The target is an N-acetyltransferase domain-containing protein from Companilactobacillus.

Target sequence: MLILDENKANTDMNSIERIYKDSFSKSERLPLWLFKSRVKKDFVRLFSIYNESQWVGFTYVIRNKDTALILYLAIDSKFQGQGFGGKALEQLTRTFHKKHICLMIPSSNDNKYRQFYLDHKFEKSNFMLKESNKLYDVMQFGDKLTGMELTEAIDKFNGPILKLRSRTQVIKL

Starting minibinder sequence: GAAAVIAALTRIATEILRNNPGLSPEARREVLEDLADLVGAVRKNAENPTPDDLDDFDFDVENYRFPPHPPK

In silico complex, binder last:
């Protein structure tokens, strides 16, 4: 049985850091110092993912009010292809069952990523997010998410300093 | 490097405080606490860097963007 374990995430940090760097290119990820800094805040939940006693990955969730934004979900490459990503996603929907659960995928991605979330009862929101020159679809599960709720969660994560340099824009469809 | 990242974060925080003299004491404290947290994180990672950590200090604060998609 697959378990999300917040209490072991700090113990597993070396494994988390390794697959974080392996899974996300430098252009797709926060610098590690920022990643680790925000973990200490009450608006970030970091989970180890276990299949029985085997560590298989991690997930990094930003929460603000009723919003849970899945920022990272990564399975160690040697355990991929066994459905652990889907099972982890199902456990996330249980953990945050009273929240607007959401995530972003690049709008230019192939159908594989979009279909993965559709297969797990996520649906495309009626808005998109623009960051720099890239557009992202927003996928959501549970109660309907507004663009303002998403940007408030992002602003909480960024804090007052980085907020001035990050320019996320809601694009209404 | 690390010194450049710290300088950029400090400049932005100073800009906030100088350009917004009407901020409440709580809002000013939030800016200063965020600066301390970020600078502390950069310094801590610069003290014992791995080879990959050195690449993290090429980070350009002025071009920060909220990160891209999961999953992997």
């Amino acid at each position: 049985m697959l378990i999300l374990d917040e209490n072991k995430a700090n113990t597993d940090m070396n494994s988390i850091e390794r697959i974080y760097k392996d899974s996300f290119s430098k252009s797709e990820r926060l610098p590690l110092w920022l990643f680790k800094s925000r973990v200490k805040k009450d608006f970030v939940r970091l989970f180890s993912i276990y299949n029985e006693s085997q560590w298989v990955g991690f997930t990094y969730v930003i929460r603000n009010k009723d919003t849970a934004l899945i920022l990272y979900l990564a399975i160690d490459s040697k355990f991929q292809g066994q459905g652990f990503g889907g099972k982890a996603l199902e456990q996330l929907t249980r953990t945050f069952h009273k929240k607007h659960i959401c995530l972003m995928i690049p709008s230019s991605n192939d159908n594989k990523y979009r279909q993965f979330y559709l297969d797990h009862k996520f649906e495309k929101s009626n808005f998109m997010l623009k960051e720099s020159n890239k557009l992202y679809d927003v996928m959501q599960f549970g109660d309907k998410l507004t663009g303002m709720e998403l940007t408030e969660a992002i602003d909480k994560f960024n804090g007052p300093i980085l907020k001035l340099r990050s320019r996320t824009q809601v694009i209404k469809l | 490097g690390a010194a450049a990242v710290i300088a950029a974060l400090t400049r932005i925080a100073t800009e906030i405080l100088r350009n917004n003299p009407g901020l409440s004491p709580e809002a000013r404290r939030e800016v200063l606490e965020d600066l301390a947290d970020l600078v502390g994180a950069v310094r801590k990672n610069a003290e014992n860097p791995t080879p990959d950590d050195l690449d993290d200090f090429d980070f350009d604060v002025e071009n920060y963007r909220f990160p891209p998609h999961p999953p992997k």

All structures and binding outcomes here are computed predictions, not measurements.

Following two mutations, P to R at position 67 and H to E at position 69, the binder is predicted to bind more strongly. In the binder's C-terminal loop, P67 rests on target L30, whereas R67 lies along E28 to L30 and hydrogen-bonds to the backbone of S27 and R29. Binder E69 gives up the histidine's hydrogen bond to target E28 and settles against F24, E28 and Y72, despite the like charge. Either mutation could be responsible, and both enter the working design.

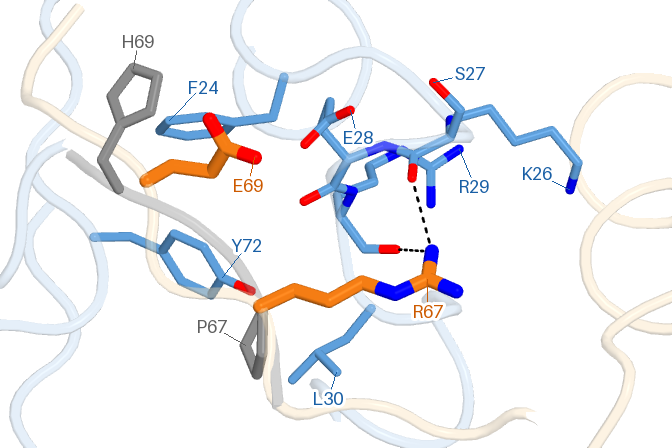
P to R at position 67 and H to E at position 69, with old side chains gray, new ones orange, and target residues including F24, E28, R29 and Y72 blue. In every panel, a dashed line is a polar contact in that particular model; the discussion ignores those that don't recur across predictions.

Carrying L to V at position 35 and Y to S at position 64, the binder has poorer predicted binding than the working design. V35, in helix 2, still meets target I161. Loop residue S64, however, keeps none of the tyrosine's contacts with target L30, L34, N158, L162 and S166, and the binder shifts. Losing the ring is the likelier cause, though it is not tested alone. Neither mutation is kept.

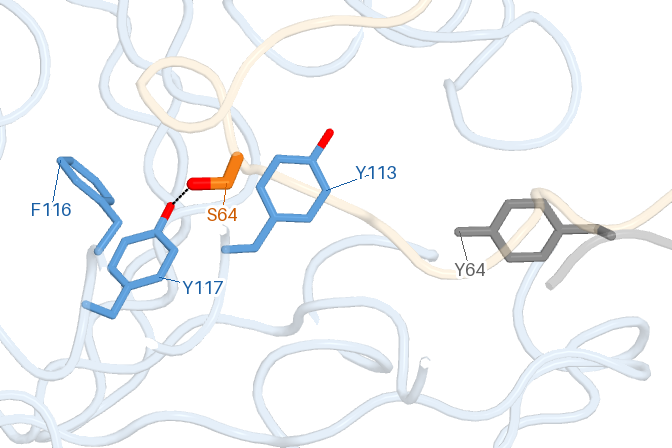
Y to S at position 64, with the old binder laid onto the new pose and target Y113, F116 and Y117 drawn.

For the variant with R to P at position 67 and E to A at position 69, modelled association is about on par with the working design, which stays. The arginine's hydrogen bonds disappear, but both positions keep their packing partners. This variant differs from the start only by A69, suggesting that removing H69 accounts for much of the earlier gain.

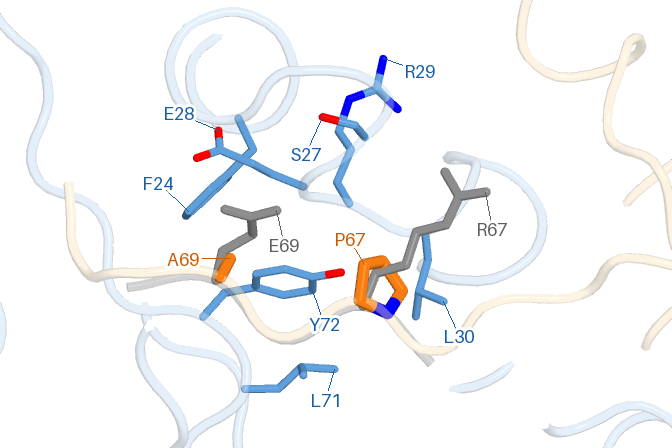
R to P at position 67 and E to A at position 69, beside target F24, E28, R29, L30 and Y72.

Following K to Q at position 72, the binder is expected to bind about as strongly as before. This terminal residue loses contact with target F24 and I75 but still hydrogen-bonds to the backbone of S23 and L73, so its positive charge appears dispensable. K72 is retained.

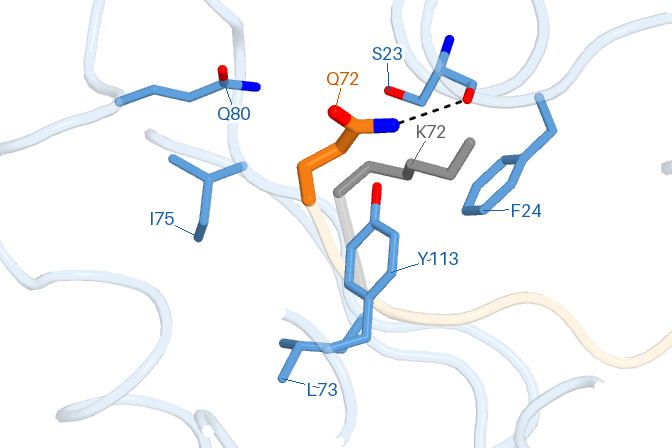
K to Q at position 72, near target S23, F24, L73 and I75.

Carrying R to T at position 65, the binder improves in predicted binding. The arginine lies against target E131 and S132, and the threonine against E131 alone. Nearby, binder N63 gains a hydrogen bond to target R167, and binder Y64 pairs its backbone with that of target R165. A short, branched side chain may help the loop lie in this shape. T65 joins the working design.

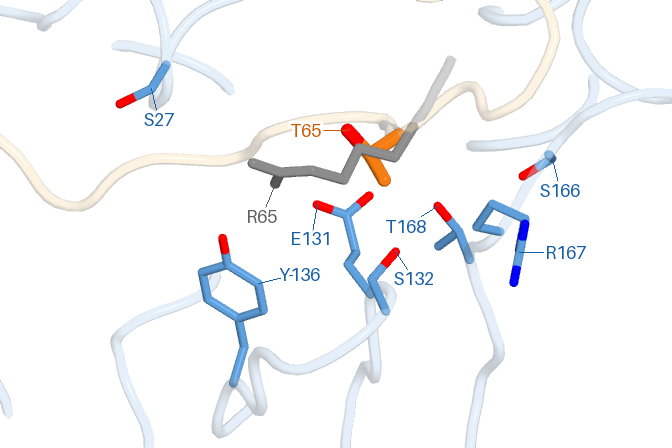
R to T at position 65, with target E131, S132 and R167.

With L to E at position 54, computed association roughly matches that of the working design. Neither side chain makes a lasting contact with the target from this spot in helix 3, which probably explains why a charge can replace a hydrocarbon. L54 stays.

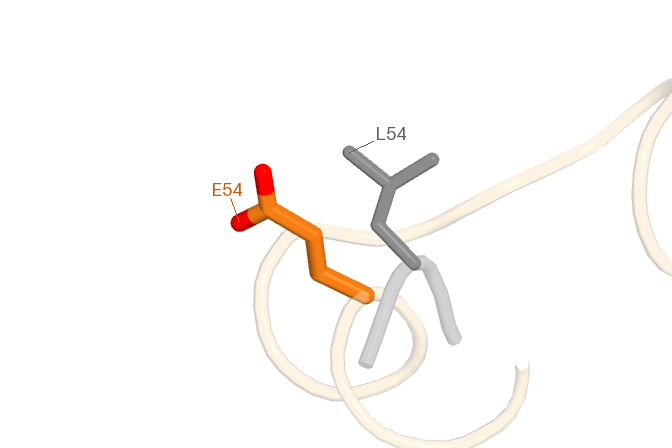
L to E at position 54, with no target residue near enough to draw.

Following E to R at position 69, the binder is predicted to bind more weakly. R69 turns the like-charge pairing with target E28 into a salt bridge and still touches F24 and Y72. Yet its backbone hydrogen bond to target L71 is lost, as is the one from binder R67 to target Y72. The seating of the loop may matter more here than matching charges. E69 is kept.

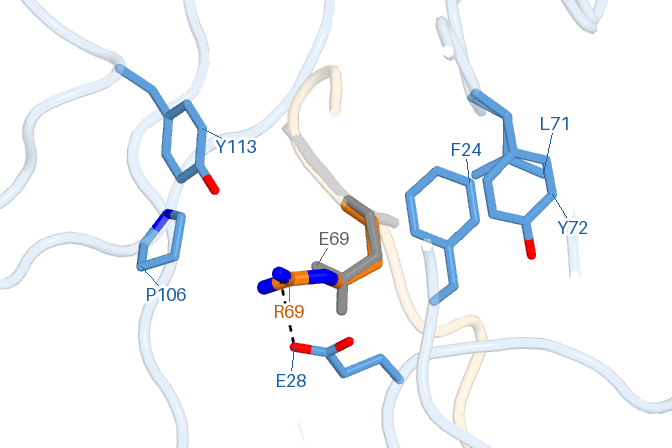
E to R at position 69, among target F24, E28, L71 and Y72.

Carrying D to Y at both positions 34 and 37, the binder is severely impaired in predicted binding. In the working design, these helix 2 aspartates form salt bridges with target R38 and K41 respectively, and D34 also hydrogen-bonds to the backbone of target I161. The variant cannot be placed reliably, so its contacts are unknown. Bulky, neutral rings plausibly suit this basic patch poorly, and both are dropped.

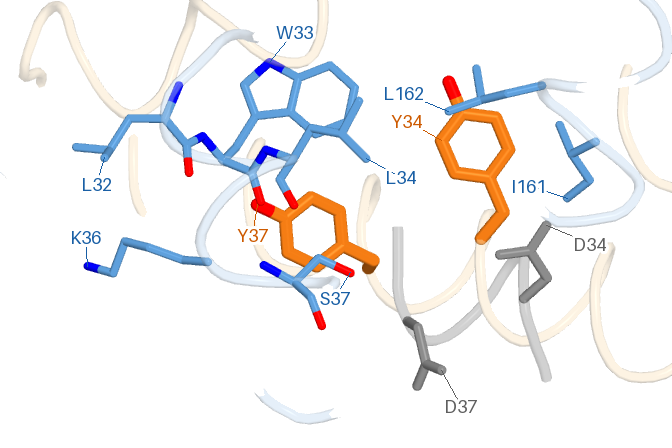
D to Y at positions 34 and 37, laid onto the earlier design's pose beside target W33, S37, I161 and L162.

For the variant with D to Y at position 53, modelled association is disfavored relative to the working design. D53, in helix 3, forms a salt bridge with target K21, while the tyrosine finds no stable partner. Binder T50 and D56 take up K21, but apparently do not make up for this and other losses, including the bridge from binder D55 to target K26. D53 remains.

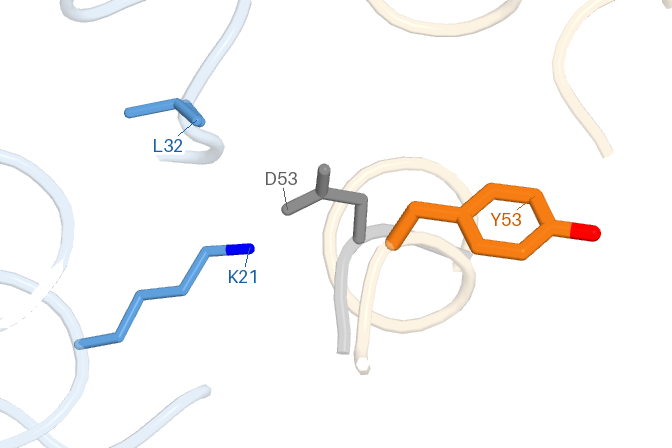
D to Y at position 53, with target K21 and L32.

Following N to Q at position 45, the binder is predicted to bind more strongly. Both amides lean on target W33 from helix 2, but glutamine, longer by a methylene, also hydrogen-bonds to its backbone. Binder L38 and F59 gain contact with W33 too, so the extra reach seems to tighten the fit around the tryptophan. Q45 is carried forward.

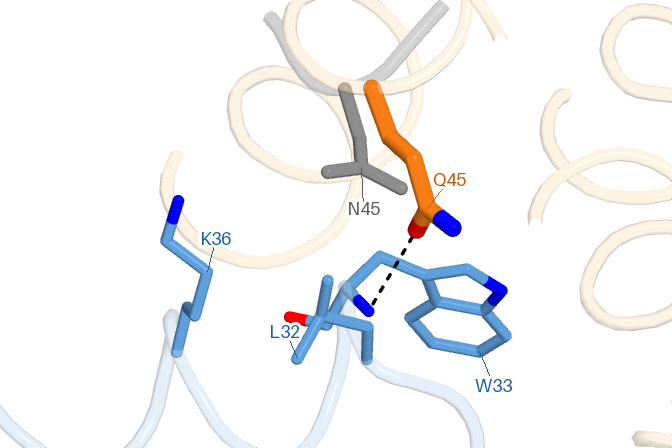
N to Q at position 45, beside target L32, W33 and K36.

Carrying A to M at position 41 and R to P at position 67, the binder falls below the working design in predicted binding. M41, in helix 2, adds target K36 to the alanine's contacts with W33 and S37. P67 touches only target L30, losing the arginine's hydrogen bonds to K26, R29, Y72 and E131. That loss is a plausible cause, but proline is tolerated earlier alongside A69, and the methionine may contribute. Neither is adopted.

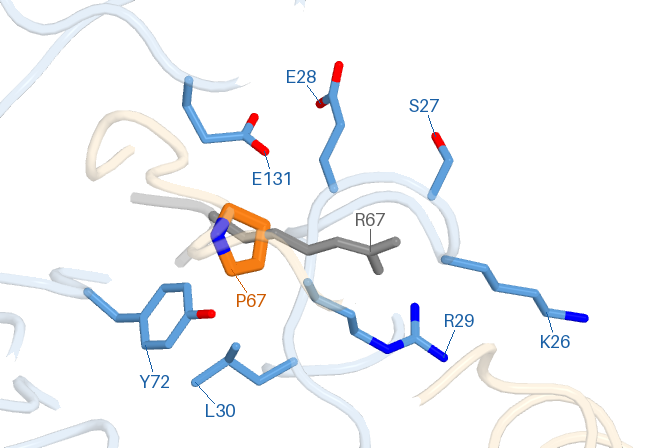
R to P at position 67, with target K26 to L30, Y72 and E131.

For the binder with R to D at position 67, computed association is less favorable than for the working design. D67 finds a salt bridge with target K134 and a hydrogen bond to Y136, but abandons the target's K26 to L30 stretch. A short carboxylate cannot donate hydrogen bonds to backbone carbonyls as arginine does, and target E28 may repel it. R67 stays.

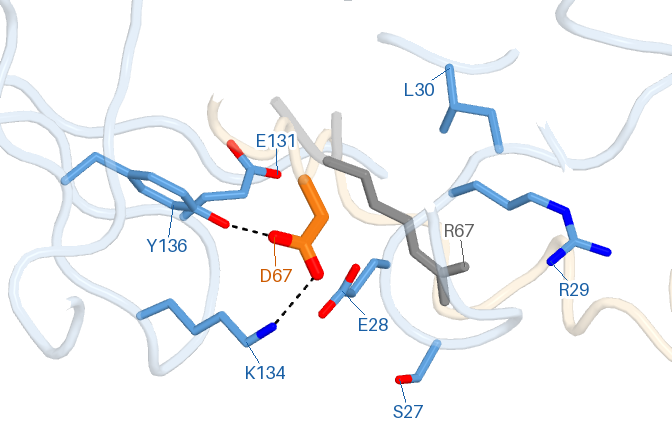
R to D at position 67, with target E28, R29, K134 and Y136.

Following A to E at position 41, predicted binding is about as strong as before. E41 keeps target W33 and S37, reaches K36 and forms a salt bridge with K40, while binder Q45 stops resting against W33. These changes may offset each other, or the new bridge may simply be worth little. The working design keeps A41.

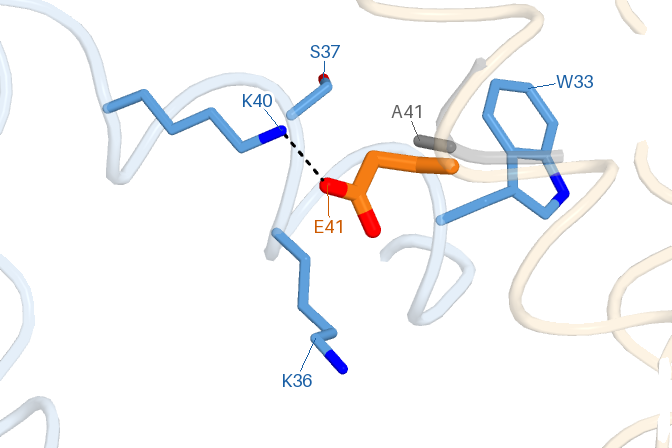
A to E at position 41, near target W33, K36, S37 and K40.

Carrying D to G at position 34 and R to H at position 67, the binder is greatly impaired in modelled binding. G34 only grazes target I161, losing the hydrogen bond there and the salt bridge with R38; glycine also tends to destabilize helices. H67 keeps part of the arginine's footprint, including target E28, R29 and E131. Suspicion falls mainly on position 34, though the effects are not separated. Both mutations are discarded.

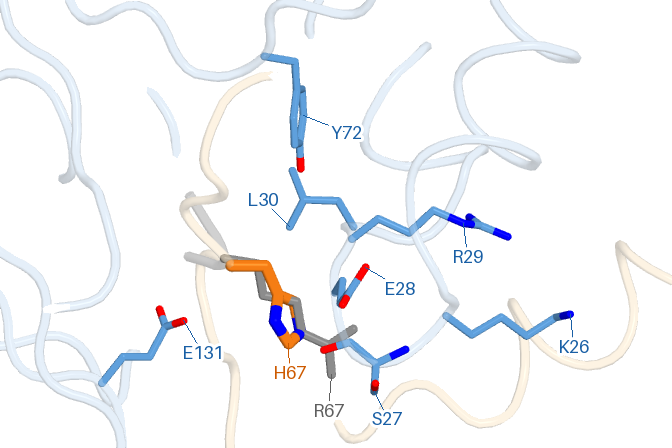
R to H at position 67, beside target S27, E28, R29 and E131.

For the variant with E to S at position 15, predicted association is about level with the working design. E15, in helix 1, touches target L164 and forms a salt bridge with R165, and serine holds neither. That bridge seems to add little, perhaps because binder E62 also pairs with R165. E15 is left in place.

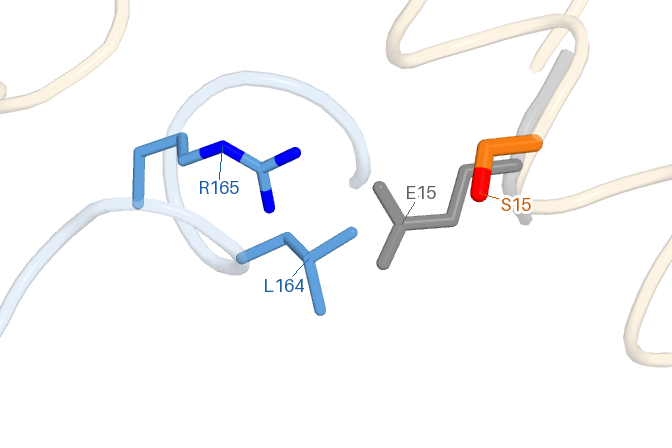
E to S at position 15, with target L164 and R165.

Following V to I at position 31, the binder is expected to bind much as before. Either side chain sits against target P160 from helix 2, and the added carbon finds no new partner. V31 is retained.

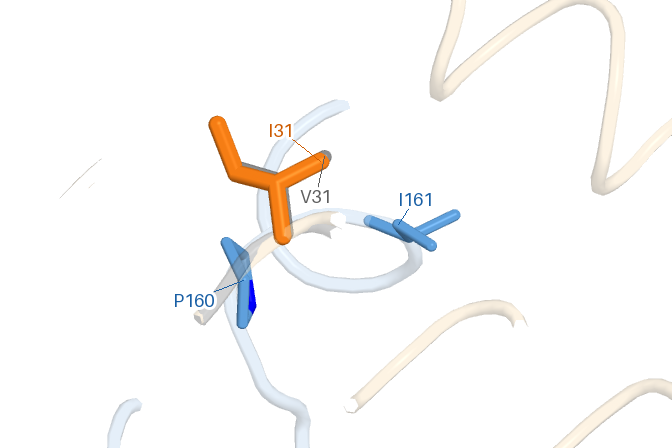
V to I at position 31, next to target P160 and I161.

Carrying V to A at position 5, the binder is essentially unchanged in predicted binding. Alanine loses the valine's contact with target W33, but binder L9, a turn along helix 1, now meets that ring and may compensate. The mutation is not taken up.

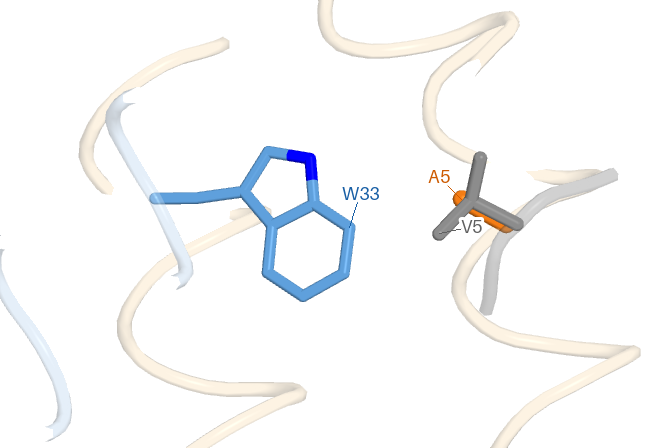
V to A at position 5, with target W33.

The best design overall combines N to Q at position 45, R to T at position 65, P to R at position 67 and H to E at position 69. It is predicted to bind far better than the start, with a confidently modelled interface.

Final sequence: GAAAVIAALTRIATEILRNNPGLSPEARREVLEDLADLVGAVRKQAENPTPDDLDDFDFDVENYTFRPEPPK

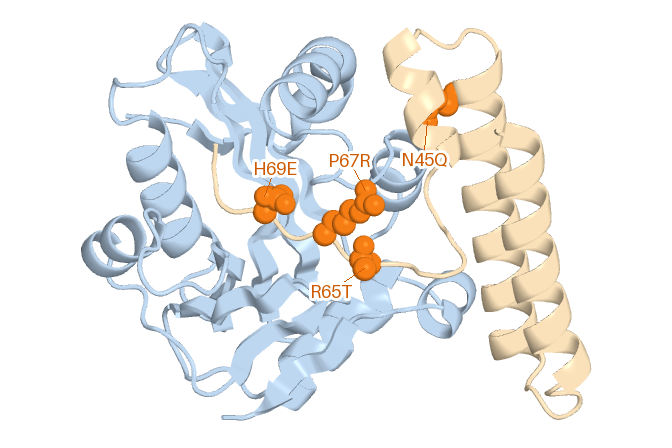
The whole final complex, with the target pale blue, the binder pale orange and side chains that differ from the start as orange spheres.

The predictions favor a binder that covers two hydrophobic sites on the target: W33, with binder L38, V42, F57 and F59, and the P160 to L164 stretch, with binder I12, I16 and L35. Glutamine at position 45 adds a hydrogen bond at the first site. Beside these, they favor aspartates at binder positions 34, 37 and 53, facing target R38, K41 and K21. Both of the largest predicted losses involve replacing D34, though always with another mutation.

In the binder's loop, the favored pattern is a large aromatic at 64, threonine over arginine at 65, a long hydrogen-bond donor such as arginine at 67, and glutamate or possibly alanine at 69. Binder F66, never varied, sits among target I62, L69, L71, I154 and F157. Binder positions 5, 15, 31, 41, 54 and 72 each tolerate the single mutation tried. The predictions argue against removing the key aspartates, shrinking Y64, placing aspartate at 67, or placing arginine at 69, where a new salt bridge comes at the cost of backbone hydrogen bonds.